Researcher: How does an antibody hold a surface where greasy and aromatic side chains lie among acidic ones? The target is a PilZ domain-containing protein from Croceicoccus, possibly just one domain of it.

Target: MHALLQRKRPSAQARPRRYATAVGLTIPANLRPSGGRGFSTVVHDFSIGGFSGTAAEPLREGTLCWLYVPGIEPLACEVIWWRDNAVGCAFHDLLDFGTYETIVAGCRIPARL

Starting Fv: VH: EVKLLESGPGLVAPSESLSITCTISGFSLTSSGVSWIRQPPGKGLEWLGVIYRLGTTRFNSLFKSRLSITRDNSKSQVFLEMDSLQTDDTAMYYCAKTDNYGAMDYWGQGTSVTVSS VL: EIVMTQSPKFMSTSIGDRVNITCKATQNIDKFLTWYQQKPGQSPQALIFLATKRATGVPARFTGSGSGTDFTLTINNVKSEDLADYFCLQTDPPPSTFGSGTKLEIK

Co-folded model of the target and the binder:
Amino acid sequence: MHALLQRKRPSAQARPRRYATAVGLTIPANLRPSGGRGFSTVVHDFSIGGFSGTAAEPLREGTLCWLYVPGIEPLACEVIWWRDNAVGCAFHDLLDFGTYETIVAGCRIPARL
Amino acid sequence: EVKLLESGPGLVAPSESLSITCTISGFSLTSSGVSWIRQPPGKGLEWLGVIYRLGTTRFNSLFKSRLSITRDNSKSQVFLEMDSLQTDDTAMYYCAKTDNYGAMDYWGQGTSVTVSS
Amino acid sequence: EIVMTQSPKFMSTSIGDRVNITCKATQNIDKFLTWYQQKPGQSPQALIFLATKRATGVPARFTGSGSGTDFTLTINNVKSEDLADYFCLQTDPPPSTFGSGTKLEIK
């Protein structure tokens, strides 16, 4: 079927399954494309399967990245989409629940004076 | 318990293709990726490629033109295909579970492949 | 492609000695380096991940150090069961690359 050589955009039903997100939390983090320089991001749709966050510069779908959250080891992920100064990423392995809870619990402690 | 088991042809004639199946248990291919590694007799380890949980693949550039990695998630199987084998492709072939740090944390026992006329 | 230069290629040592094995990357790989042990006739097993973190069940006499381009695996108080080949692996960026290996023999 050579007529389908052009790249197809995923439909909403073709997108990876999304897991329940942490309600009302934002996570300051650093996102680094593998082999490149990192940038500050604010993560706000965090789940065991992935996240979305701020990204002022475009990132190509399939780009391999590391997510740096203070207090945990870096997490490998890949870019699923970039639009409107935001990026969506999926972790290479689903996070175990202990790692997820550590990150979420750390963000419930407000930064203070 | 995480386990991986390679199953391959053992002996392959030069210029023919290799097909190896990695059967996994103790984790889901939708949760973790699988890498392929080989080791020629008496030599070091060569990373061949990976398939991640969402199906994205990456390959060693030296082998990319003749490698294919595919999978069947419902059968818990990952497939390595390699074309145009030569005698220097003789090696032990391993599959391994890929962790969140890009490394292989669980390895199969390996399957020996000899390329001989 | 990142090249991992591993040394020495061969080392003969005595029980109780300290052994250092090094890997040098051609570019900065941060801390994304894993050390593997491969005993004769066995598959490789992870010893150290993220340059310094011991894998579950690995004795404390194995330590990893370094970051960036220069990495060291140290085996303190070498035991007879440490007879093996040792490999480093970089995982930033893919394609991942192994060092050429170090064969450790016990006198």

Modeller: It has to cover the target's L64, W66 and H92 while accommodating the charges on E73, E78 and D93. Binder residues carry H: or L: for heavy or light chain, numbered sequentially along each, and target residues have no prefix. Every structure and outcome here is computed, with no experimental confirmation.

Researcher: What happens to binding with H:T98→V, H:N100→G and H:G102→I, all in CDR-H3?

Modeller: It likely goes up, and this becomes the best design so far. H:G102 has no steady contact, whereas isoleucine rests on L64, W66 and A76, a good match for a nonpolar patch. Glycine at H:100 keeps the backbone hydrogen bond to D93 and adds one to A76's backbone. H:98 only grazes D93 either way. The swaps come together, so none takes sole credit.

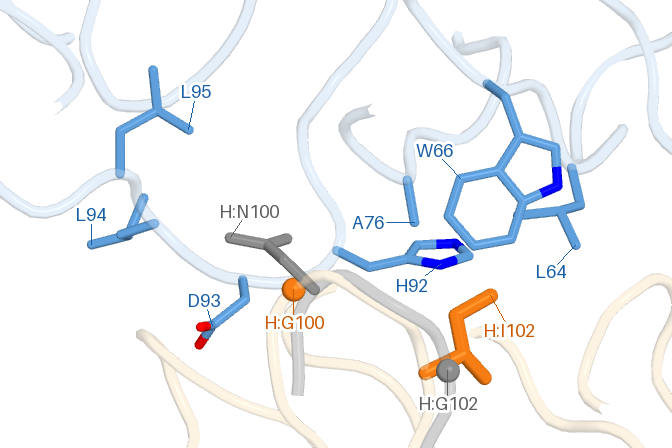
H:N100→G and H:G102→I near L64, W66, A76 and D93, with old side chains gray, new ones orange and target residues blue. Each close-up shows one of several predicted models, with close polar atoms joined by dashes; the text follows the consensus of the predictions, so the two can differ.

Researcher: Is a variant adding H:Y52→W and H:T56→N in CDR-H2 predicted to bind more strongly?

Modeller: Yes, it appears to, and both swaps carry forward. Tyrosine lies against H92, while the broader tryptophan also reaches L64 in this pose. Asparagine preserves threonine's hydrogen bond to E78. Extra burial may help, though the swaps aren't separated.

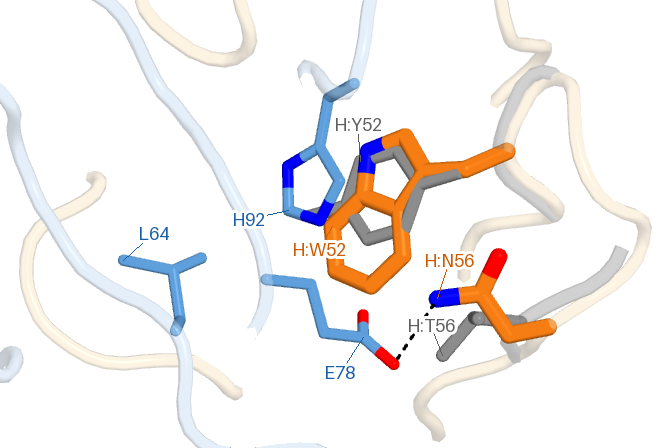
H:Y52→W and H:T56→N beside L64, E78 and H92.

Researcher: Does H:Y106→N reduce affinity?

Modeller: No, predicted affinity stays about the same. Neither side chain at this CDR-H3 position steadily touches the target, and the tyrosine stays.

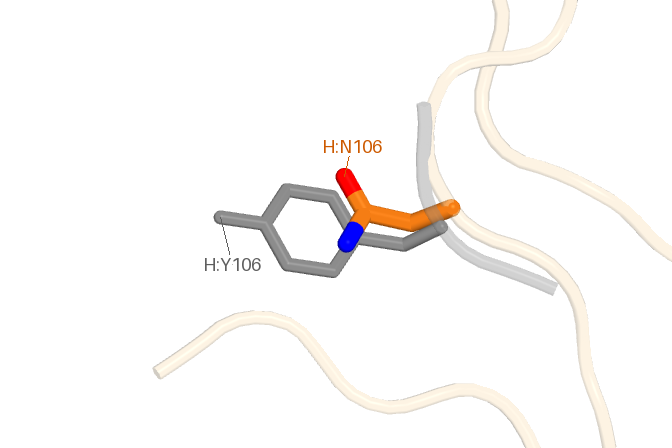
H:Y106→N, with no target residue close enough to draw.

Researcher: What's the verdict on H:G33→L, H:R53→I and H:D105→A, spread over the heavy-chain loops?

Modeller: Unfavorable, with weaker predicted binding. H:R53 hydrogen-bonds to the backbone of G49 and F91 and lies against H92, D93 and L94. Isoleucine cannot make those bonds and only brushes the surface. The new leucine meets H92 and H:105 stays out of contact, but the pose shifts and H:S31 loses its backbone bond to L94. Losing the arginine is a plausible cause.

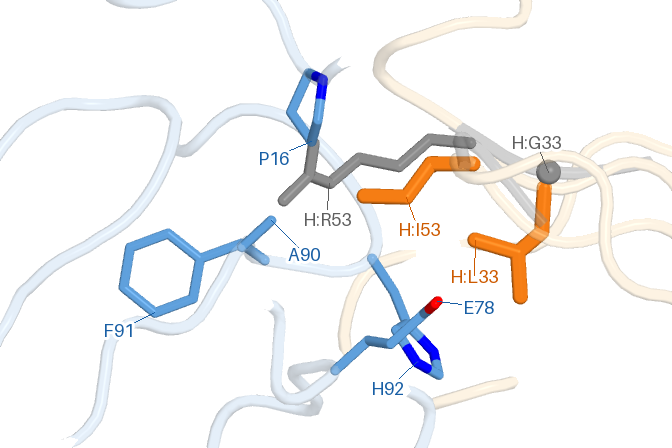
H:R53→I and H:G33→L near E78, A90, F91 and H92.

Researcher: What is the net effect of H:R58→T in CDR-H2?

Modeller: A predicted net gain, making this the best design so far. The arginine has a salt bridge with E78 and a hydrogen bond to G62's backbone, while threonine has no steady contact. The pose shifts, with H:I102 settling onto L64 as L:P94 leaves it. Perhaps the shorter side chain permits better seating, but the contacts alone don't explain the gain.

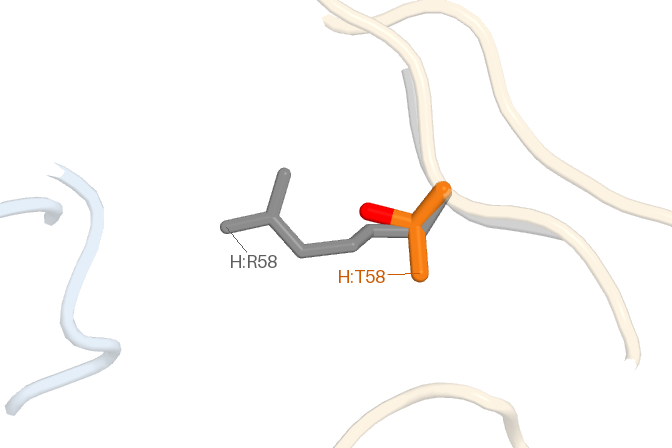
H:R58→T, with no target residue within drawing range.

Researcher: What happens with H:S31→W and H:S32→D in CDR-H1, plus L:P93→A in CDR-L3?

Modeller: Binding likely falls sharply. Tryptophan still touches L94 but lacks serine's backbone bond there. At H:32, a hydrogen bond to D93 gives way to one carboxylate beside another, which probably repels. L:93 makes little contact either way. The pose moves, and H:G100 loses its bond to A76.

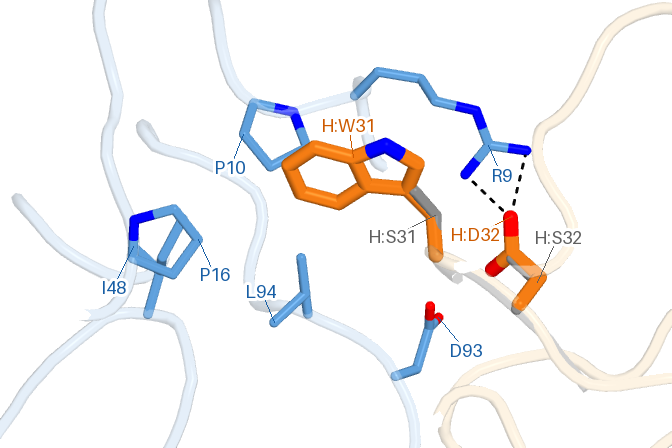
H:S31→W and H:S32→D near D93 and L94.

Researcher: Is the variant with H:G55→F, H:N56→Y and H:G100→R predicted to bind more strongly?

Modeller: No, it appears weaker. Phenylalanine reaches P10 and A14, and tyrosine lies on R9 and E78 but gives up the E78 hydrogen bond. Arginine keeps the A76 bond and adds a salt bridge to the target's D96 and a hydrogen bond to its T99, yet loses the backbone bond to D93. The new contacts may not repay the lost ones.

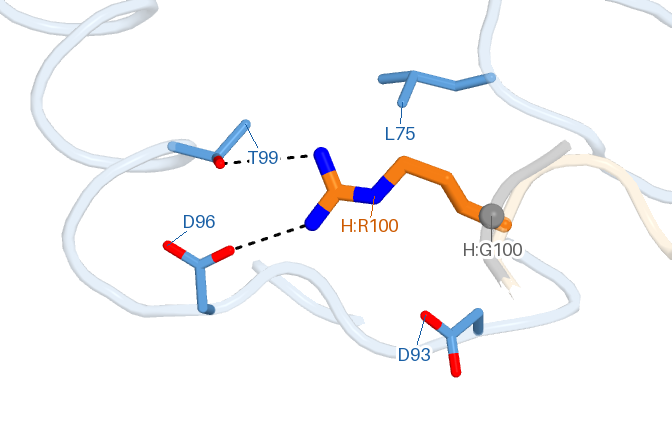
H:G100→R among the target's L75, D93, D96 and T99.

Researcher: Does H:D99→L in CDR-H3 reduce affinity?

Modeller: Yes, the predicted drop is large. Both side chains barely reach D93, but the neighbors change: H:G100 loses its A76 bond, and H:I102 leaves L64 and W66 as H:Y101 moves onto W66 and A76. I infer that the aspartate helps shape this version of the loop.

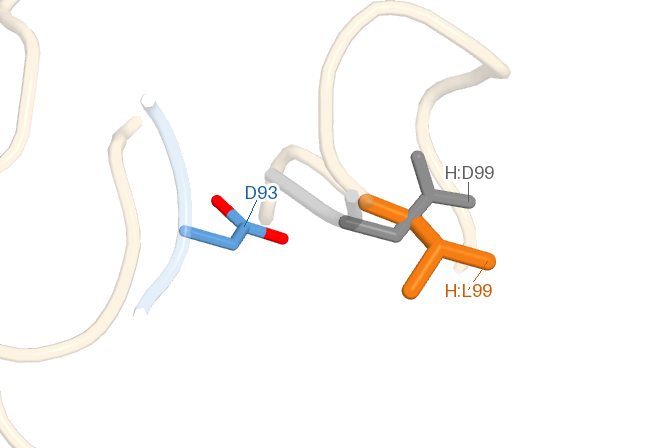
H:D99→L near D93.

Researcher: What's the verdict on H:S31→R, H:N56→D and H:G100→N?

Modeller: Indifferent, with no real predicted change, so none is kept. Arginine retains the backbone bond to L94. Asparagine keeps the A76 bond, hydrogen-bonds to D93's backbone and touches L75. Aspartate trades the E78 hydrogen bond for a nearby like charge, while H:K97 gains a salt bridge to D93. Gains and losses may cancel.

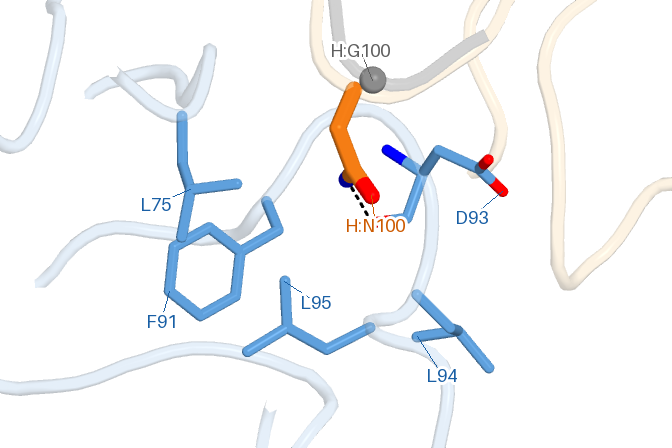
H:G100→N beside L75, F91, D93 and L94.

Researcher: What is the net effect of H:S32→D, H:G33→T and H:R53→F?

Modeller: A large predicted loss. Aspartate again puts negative charge by D93. Threonine touches H92, and phenylalanine lies on E78, A90 and H92, but it cannot replace arginine's bonds to G49 and F91. The pose shifts, breaking the backbone bonds to L94 and A76. Both the repulsion and the missing arginine could contribute.

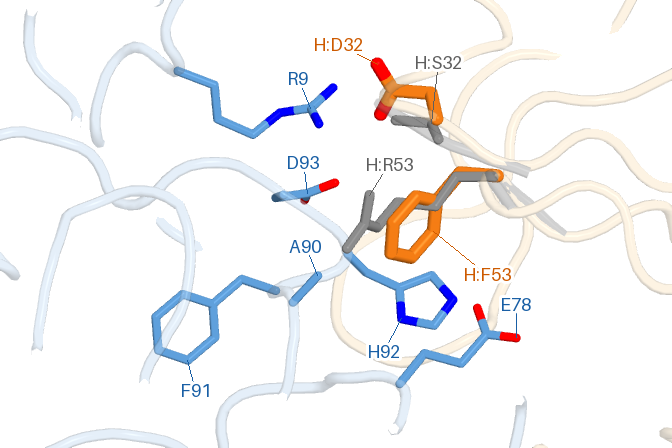
H:R53→F and H:S32→D near E78, A90, H92 and D93.

Researcher: What happens with L:D30→Q in CDR-L1 and L:P93→V in CDR-L3?

Modeller: Binding likely stays put, and neither is adopted. Glutamine exchanges aspartate's hydrogen bond to Y68 for contact with R32, and valine, like proline, only skims S34. The Y68 bond seems dispensable here.

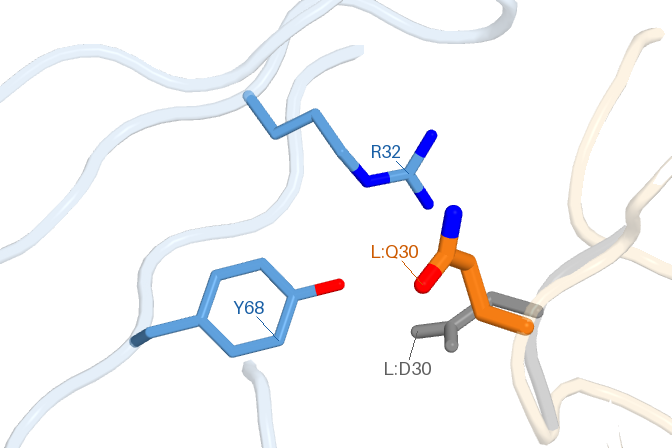
L:D30→Q near R32 and Y68.

Researcher: Is the variant with H:W52→L, H:D99→L and H:G100→N predicted to bind more strongly?

Modeller: No, it appears comparable, so the best design so far stands. Leucine still covers H92, and H:99 still hardly touches D93. Asparagine hydrogen-bonds to the backbone of P74 and A76 and keeps the backbone bond to D93. In a shifted pose, H:Y101 moves from E73 to L64 and W66. H:D99→L alone is costly in the predictions, so its companions apparently compensate, perhaps by securing the loop another way.

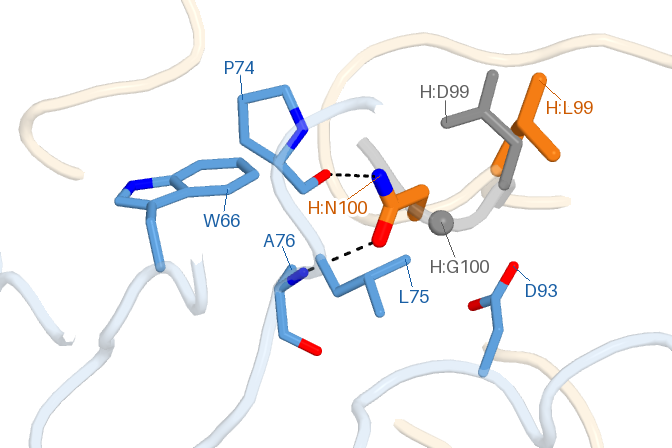
H:G100→N and H:D99→L near P74, L75, A76 and D93.

Researcher: Does H:W52→S reduce affinity?

Modeller: Yes, it is predicted to. Serine loses the contact with H92 and only grazes E78, and the bonds from H:G100 to D93 and L:D30 to Y68 also go. This position seems to need enough bulk to cover the histidine.

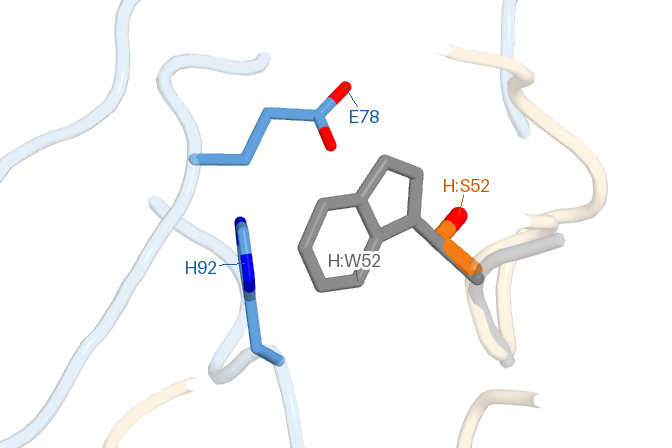
H:W52→S beside E78 and H92.

Researcher: What's the verdict on H:S31→N, H:L54→D and H:Y101→H?

Modeller: Unfavorable, with much weaker predicted binding. Asparagine keeps serine's contacts with L94, and histidine still rests on E73. Aspartate loses leucine's light touch on I80 and A90, the pose shifts, and H:N56 lets go of E78. A charge may be unwelcome by that nonpolar spot, but these modest changes don't fully explain the drop.

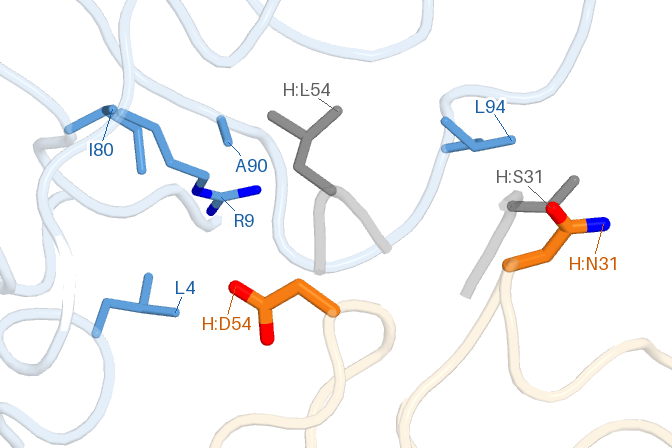
H:S31→N and H:L54→D near I80, A90 and L94.

Researcher: What is the net effect of H:K97→N, at the base of CDR-H3?

Modeller: A large predicted loss. Lysine barely reaches D93, asparagine has no steady contact, and the pose shifts. Direct contact explains little. The positive charge may offset D93 or support the loop.

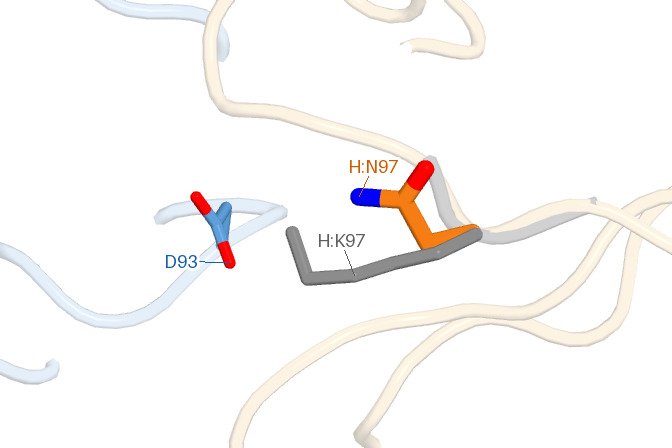
H:K97→N near D93.

Researcher: What happens with H:W52→Y and H:D99→N?

Modeller: Binding likely goes down. Tyrosine still lies on H92 and asparagine stays at the fringe of D93, but H:Y101 gains contact with W66 and L:K31 loses its salt bridge to E73. Either the smaller ring or a rearranged CDR-H3 could be responsible.

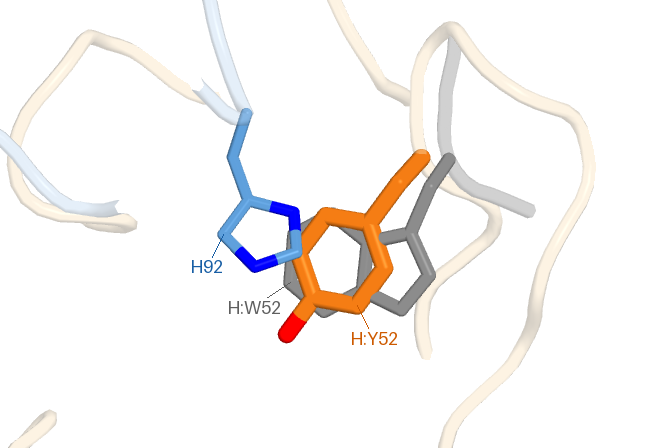
H:W52→Y against H92.

Researcher: Which design is best overall?

Modeller: The one carrying H:Y52→W, H:T56→N, H:R58→T, H:T98→V, H:N100→G and H:G102→I. It is predicted to bind far better than the start, with a confidently modelled interface.

Final Fv: VH: EVKLLESGPGLVAPSESLSITCTISGFSLTSSGVSWIRQPPGKGLEWLGVIWRLGNTTFNSLFKSRLSITRDNSKSQVFLEMDSLQTDDTAMYYCAKVDGYIAMDYWGQGTSVTVSS VL: EIVMTQSPKFMSTSIGDRVNITCKATQNIDKFLTWYQQKPGQSPQALIFLATKRATGVPARFTGSGSGTDFTLTINNVKSEDLADYFCLQTDPPPSTFGSGTKLEIK

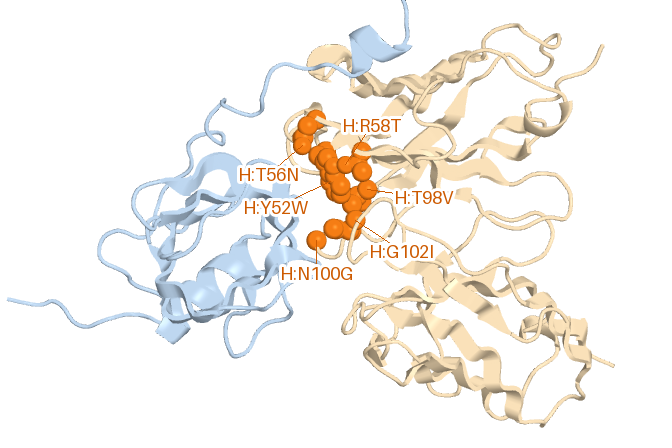
The final complex, with the target pale blue, the binder pale orange and changed side chains as orange spheres.

Researcher: So what does this target want from a binder?

Modeller: The predictions favor nonpolar cover held in place by hydrogen bonds. That means isoleucine at H:102 over L64, W66 and A76, and a bulky side chain at H:52 on H92. H:R53 bonds to the backbone of G49 and F91, H:S31 to L94, H:S32 to D93 and H:N56 to E78. Glycine at H:100 bonds to A76 and D93, and asparagine can serve in some combinations.

In the light chain, L:K31 and L:K53 pair with E73, L:F32 covers W66 and P74, and L:D92 pairs with R32, though no swap tests them.

The predictions also favor threonine over arginine at H:58, and keeping H:K97 and H:D99 despite their faint contacts. They argue against serine at H:52 and, less surely because those swaps never come alone, against an acid at H:32 or H:54 and a hydrophobic replacement for H:R53.